An antibody Fv against a bacterial DUF302 domain-containing protein

The surface covered by this antibody, on a bacterial DUF302 domain-containing protein, consisted mainly of two helical stretches joined by a short glycine-asparagine loop. Glutamates lined both helices, a proline began the second, and an arginine from another helix lay nearby.

Target sequence: MELGIGTTLTADFDDAVARTRAALQEQGFGVLTEIDLQTTLKEKIGADLDRYLILGACNPGLANRAVGADPQIGLLLPCNVVVRSEGSSAVVVEAMNPQLMVEVTGNPELAAVAEEAAGLLRAAVGSLTS

Starting antibody: VH: QVQLQESGPGLVKPSETLSLTCTVSGFSSSIDLWHWVRQAPGKGLEWLGVISAAGMTYYNTPFTSRLTISVDTSKNQFSLKLSSVTAADTAVYYCARSKGTYLLHWGQGTLVTVSS VL: EIVLTQSPDFQSVTPKEKVTITCRASQSVSDLLHWYQQKPDQSPKLLIKHASELLSGIPSRFSGSGSGTDFTLTINSLEAEDAATYYCQQGYSKLPTFGQGTKLEIK

This is the structural model for those sequences.
Amino acid sequence: MELGIGTTLTADFDDAVARTRAALQEQGFGVLTEIDLQTTLKEKIGADLDRYLILGACNPGLANRAVGADPQIGLLLPCNVVVRSEGSSAVVVEAMNPQLMVEVTGNPELAAVAEEAAGLLRAAVGSLTS
Amino acid sequence: QVQLQESGPGLVKPSETLSLTCTVSGFSSSIDLWHWVRQAPGKGLEWLGVISAAGMTYYNTPFTSRLTISVDTSKNQFSLKLSSVTAADTAVYYCARSKGTYLLHWGQGTLVTVSS
Amino acid sequence: EIVLTQSPDFQSVTPKEKVTITCRASQSVSDLLHWYQQKPDQSPKLLIKHASELLSGIPSRFSGSGSGTDFTLTINSLEAEDAATYYCQQGYSKLPTFGQGTKLEIK
């Protein structure tokens, strides 16, 4: 099973981020958290990382259903979406694969919400290359 | 290819326990779920329940008091026990493998008749 | 429980005709609606997942559409081998359910 649902863009990094936010919003995912890992690691330990942004995406209806099926699932929420530079002009956009919720817990009650979340994230990521 | 095969007695007396085993090719995929579905003669499909390789189950509401699904990953098997059967439990019983919410692979089915 | 109601229950069809089968859900199932074909004395076979996604090896004359509560399976230019019973199944809720079935027979 793949860790993420993703694509690679030939785009300006800030443009890729803006398009990613819009694509997630179109599929009902709001960004609740954001970590600029490049800036954070530079500030805290002086590391030189290429641009690396972690977006914590949440579809509230799906999150509510997941917590209802398994209260412990919050350990795997929100769905992180990574936007990172790769080389000179490539930007990788990759969402966490929600099927990991079923893999990690073994709870069949999570199957429907995981599959629906994965479908919506595939639609969001797929729209970035159209 | 056949990855699931049902086995067990084809005839069960009323009030006794119906017991079936499904032999599978393996439990290697962590998101696969394992189902029992039945079909009374001339009727539609009725979902009975599901088990994960970790042993977590969920049962169709009318069967919660009579149905037990279990898994033995060392034998590549999962099983069904349905207690206190009546003629209404006569059906072809299928085991099936889902990837997520759709039933991708099905066994060939085995007819179980409940008769005195 | 989510009830799936198929229409029609039965249809006698001629080869090369276009056949449409509908499935109506009692509440939204998003796109988690799947279609199966069952020939006499055989196990069900998955044709379409997620309302419209055709499985590998299934002839292109089969297609599916819909989202929410209303779904359609279409067989464009029916072949004799398509005589079977067709079922829709929702996977949206914790309790999967099937439609009652639609039987197609060849004239």

All structures and outcomes described here were computed and express predicted interface quality, with no experiment behind them. Numbering is sequential along each chain and follows no antibody scheme. Each step was compared with the template, the best design up to that point.

The first step, heavy-chain Y102R in CDR-H3, gave a far poorer predicted binder. The tyrosine had only grazed target E115, yet with arginine the antibody could not be placed reliably on the target. A positive charge might seem to suit a nearby glutamate, but the aromatic ring may have been needed to support the loop.

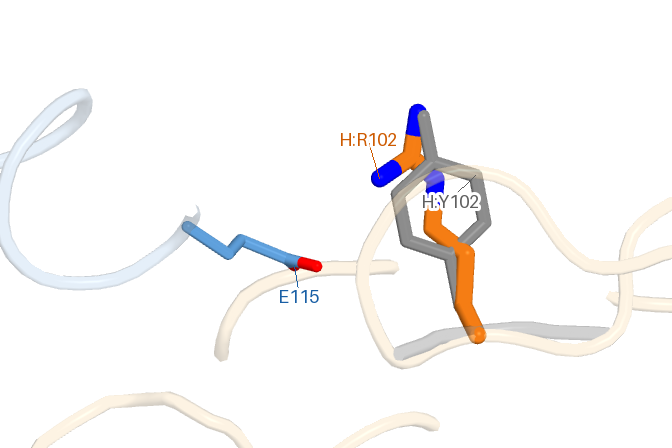
Heavy-chain Y102R, laid onto the earlier design's pose near target E115, with the old side chain gray, the new one orange and the target blue. Dashes in these pictures mark polar contacts in a single prediction; only those that persist from model to model count as bonds in the text.

With heavy-chain A54K in CDR-H2, the modelled interface improved, and this variant became the template. Alanine had scarcely reached target G106, whereas lysine packed against it, although heavy-chain I31 lost its contact with target M1. Glycine leaves the backbone accessible, so a longer side chain could plausibly lie along it, and a positive charge may also have suited this acidic surface.

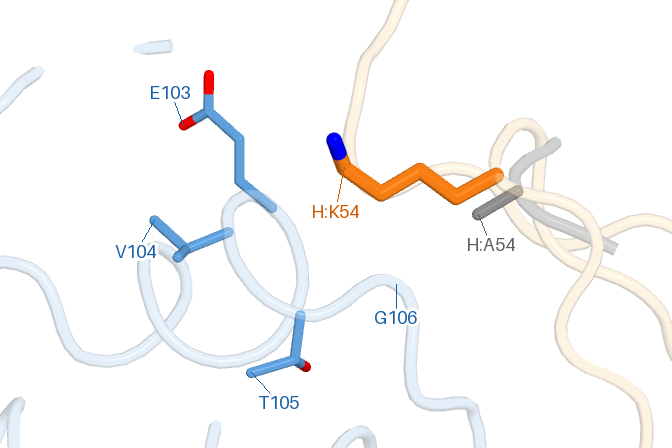
Heavy-chain A54K beside target E103, V104, T105 and G106.

Heavy-chain V50L, also in CDR-H2, was expected to reduce affinity and was set aside. Both side chains rested on target P108, and in the variant heavy-chain M56 and Y58 touched that proline too. However, heavy-chain S52 lost its packing and hydrogen bond to target G106, and heavy-chain S30 lost its hydrogen bond to target E103. The extra bulk probably shifted the fit around the proline.

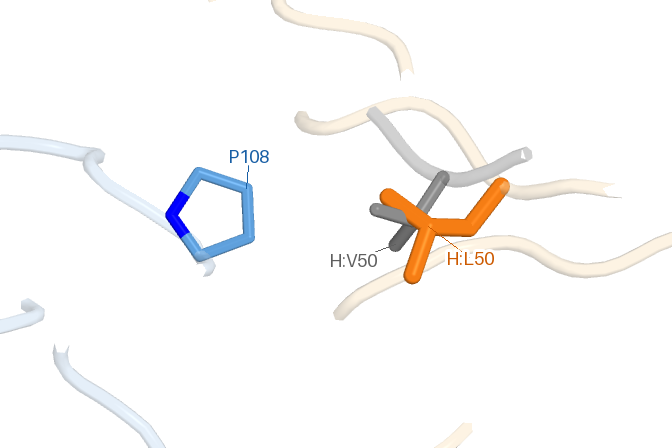
Heavy-chain V50L beside target P108.

The modelled interface deteriorated sharply with heavy-chain T101H in CDR-H3, so threonine stayed. It had lain against target A112 and E115, hydrogen-bonding to the glutamate through both backbone and side chain. The histidine variant had no dependable binding arrangement, suggesting that a bulky ring could not reproduce the close geometry of the small hydroxyl-bearing residue.

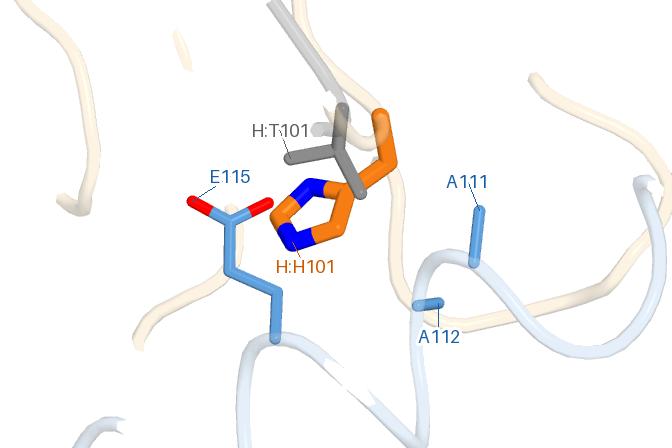
Heavy-chain T101H with target A111, A112 and E115.

Light-chain H34A in CDR-L1 made a poorer predicted binder and was dropped. Histidine had only brushed target E115, and alanine made no consistent contact. Nearby, heavy-chain T101 lost its packing on target E115, light-chain L32 exchanged target A112 for E116, and light-chain Y92 lost its hydrogen bond to target R65. The histidine appeared to hold its neighbours in place.

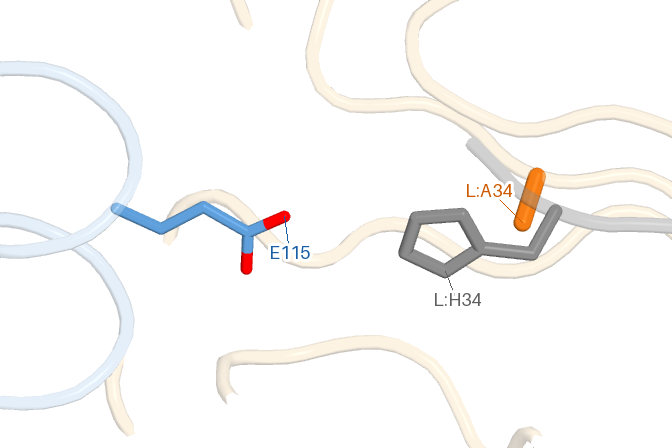
Light-chain H34A near target E115.

Heavy-chain V50Q was expected to reduce affinity greatly, and the template kept its valine. The original side chain had met target P108, but no credible complex emerged with glutamine, whose polar amide would be a poor partner for a proline ring. Taken with the leucine result, this suggested a site that was both tight and nonpolar.

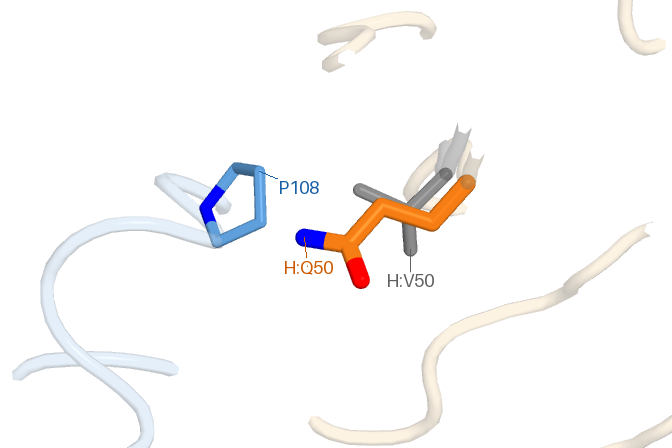
Heavy-chain V50Q beside target P108.

After light-chain Y92D in CDR-L3, the modelled interface deteriorated, and the mutation was not retained. Tyrosine had packed against target R65 and hydrogen-bonded to it. Aspartate formed a salt bridge with that arginine but also sat close to target E116, while heavy-chain Y58 lost contact with target E109. Repulsion between like charges and the missing ring probably outweighed the new ion pair.

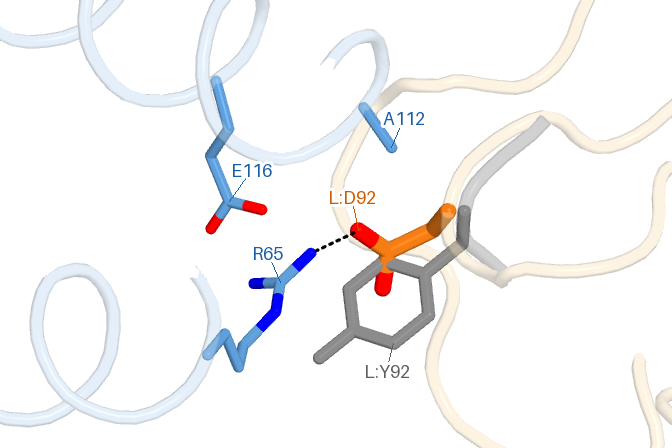
Light-chain Y92D with target R65, A112 and E116.

Heavy-chain Y102F left predicted affinity about the same, and the template was unchanged. Phenylalanine skimmed target E115 as tyrosine had, and heavy-chain I31 regained target M1. Set beside the arginine variant, this implied that the ring mattered and its hydroxyl was dispensable.

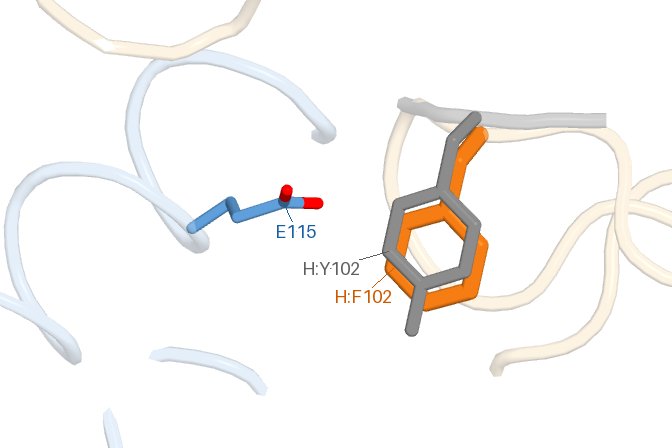
Heavy-chain Y102F near target E115.

Heavy-chain S30G in CDR-H1 produced a better predicted binder and joined A54K in the template. Serine had packed against target E103 and hydrogen-bonded to it, whereas glycine made only glancing contact with target V102 and E103. In exchange, heavy-chain I31 reached target M1 and heavy-chain K54 settled against target T105. The backbone freedom of glycine may have let neighbouring residues seat more closely, repaying the lost bond.

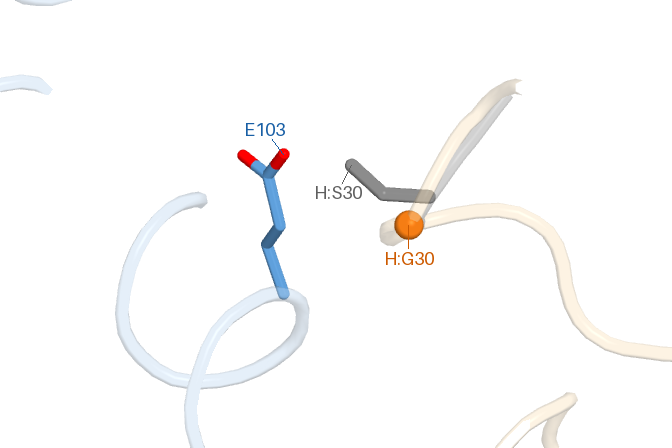
Heavy-chain S30G beside target E103.

The modelled interface held roughly level with heavy-chain M56K in CDR-H2, which was not carried forward. Methionine had covered target G106 and N107. Lysine kept those contacts, packed against target T105 and hydrogen-bonded to its backbone. The additions brought no evident benefit, perhaps because partly removing a charged group from water carries a cost.

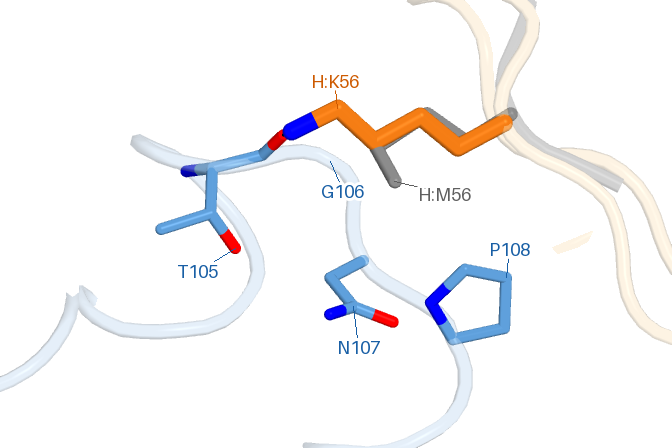
Heavy-chain M56K with target T105, G106, N107 and P108.

Heavy-chain Y58F in CDR-H2 was a comparable predicted binder, so the template stood. Either ring lay against target E109, which suggested that the tyrosine hydroxyl contributed little.

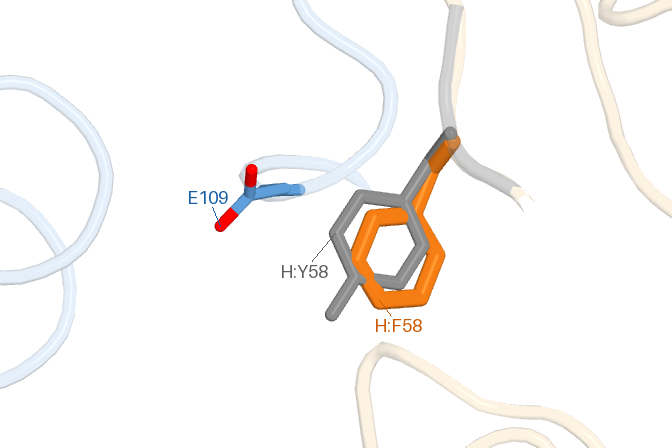
Heavy-chain Y58F beside target E109.

At the same position, heavy-chain Y58V was expected to enhance affinity and entered the template. Where tyrosine had leaned on target E109, valine packed against target P108, and light-chain S30 gained a hydrogen bond to target E116. A compact hydrophobic group plausibly matched the proline better than either ring had matched the glutamate, though the new light-chain bond may have contributed as well.

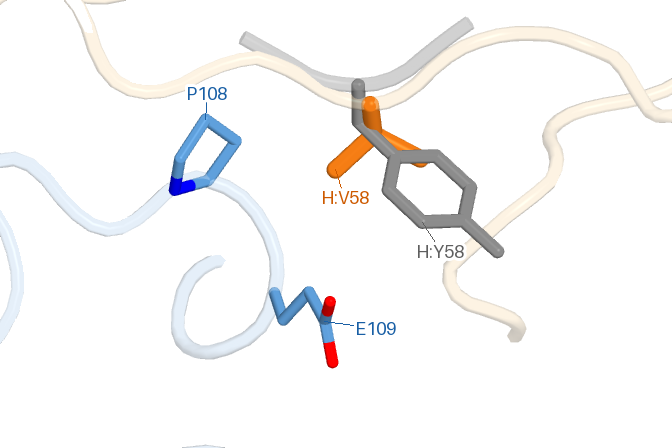
Heavy-chain Y58V with target P108 and E109.

Heavy-chain L33W in CDR-H1 yielded a much poorer predicted binder and was discarded. Leucine had sat against target P108, while tryptophan left the antibody without a trustworthy placement. The large indole most likely overfilled the space beside the proline.

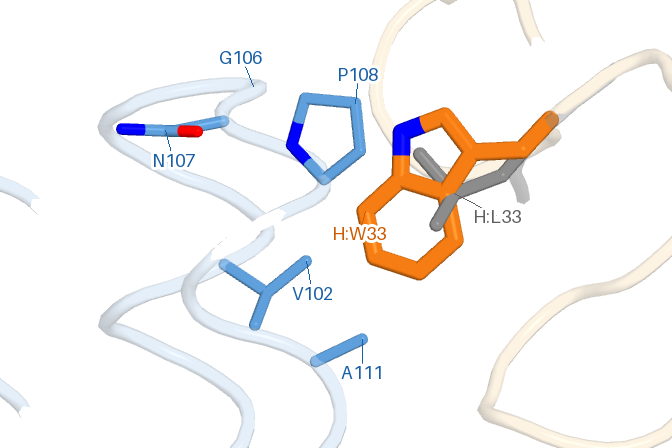
Heavy-chain L33W with target V102, G106, N107, P108 and A111.

Heavy-chain M56K, tried again on the template that now carried Y58V, left predicted affinity essentially unchanged, and methionine remained. Lysine preserved the packing on target G106 and N107 and added a hydrogen bond to the backbone of target T105, while heavy-chain K54 gained one to the backbone of target V104. Once more, extra hydrogen bonds did not amount to a better modelled interface.

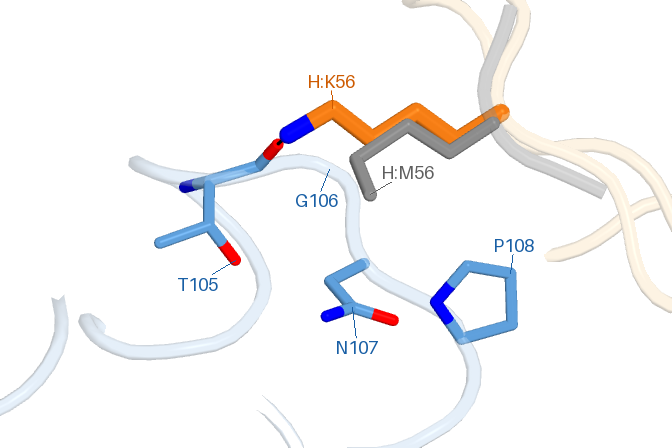
Heavy-chain M56K near target T105, G106, N107 and P108.

The best design overall carried heavy-chain S30G+A54K+Y58V. It was a far better predicted binder than the starting antibody, although confidence in its modelled interface was only moderate.

Final antibody: VH: QVQLQESGPGLVKPSETLSLTCTVSGFSSGIDLWHWVRQAPGKGLEWLGVISAKGMTVYNTPFTSRLTISVDTSKNQFSLKLSSVTAADTAVYYCARSKGTYLLHWGQGTLVTVSS VL: EIVLTQSPDFQSVTPKEKVTITCRASQSVSDLLHWYQQKPDQSPKLLIKHASELLSGIPSRFSGSGSGTDFTLTINSLEAEDAATYYCQQGYSKLPTFGQGTKLEIK

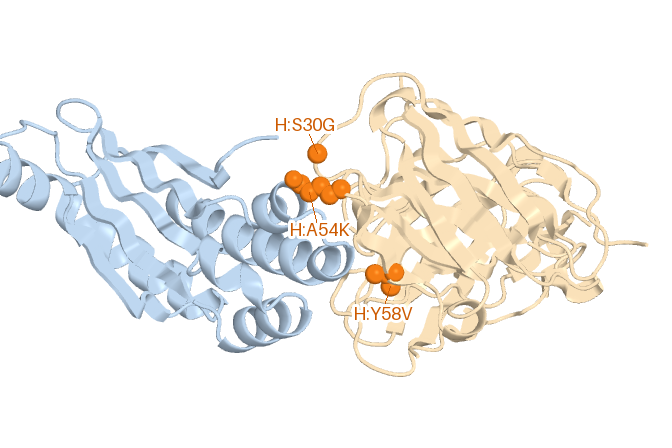
The whole final complex, with the target pale blue, the antibody pale orange and the side chains that differ from the start as orange spheres.

The predictions favored a close nonpolar fit around target P108, supplied by heavy-chain L33, V50 and V58. Along the adjoining loop, they favored a long side chain such as lysine at heavy-chain position 54, with heavy-chain S52 hydrogen-bonded to the backbone of target G106 and either methionine or lysine at heavy-chain position 56. Glycine was preferred to serine at heavy-chain position 30, next to the packing of heavy-chain I31 on target M1, Q99 and E103. On the other helix, target E115 took hydrogen bonds from heavy-chain T101 and light-chain H50, apparently supported by light-chain H34 and an aromatic ring at heavy-chain position 102, while light-chain Y92 covered target R65.

The models argued against larger or polar side chains crowding the proline, a bulky replacement for heavy-chain T101, an acidic residue near target E116, and removing rings merely because they made little direct contact. For this target, predicted affinity seemed to depend more on how the loops fitted together than on any added hydrogen bond or salt bridge.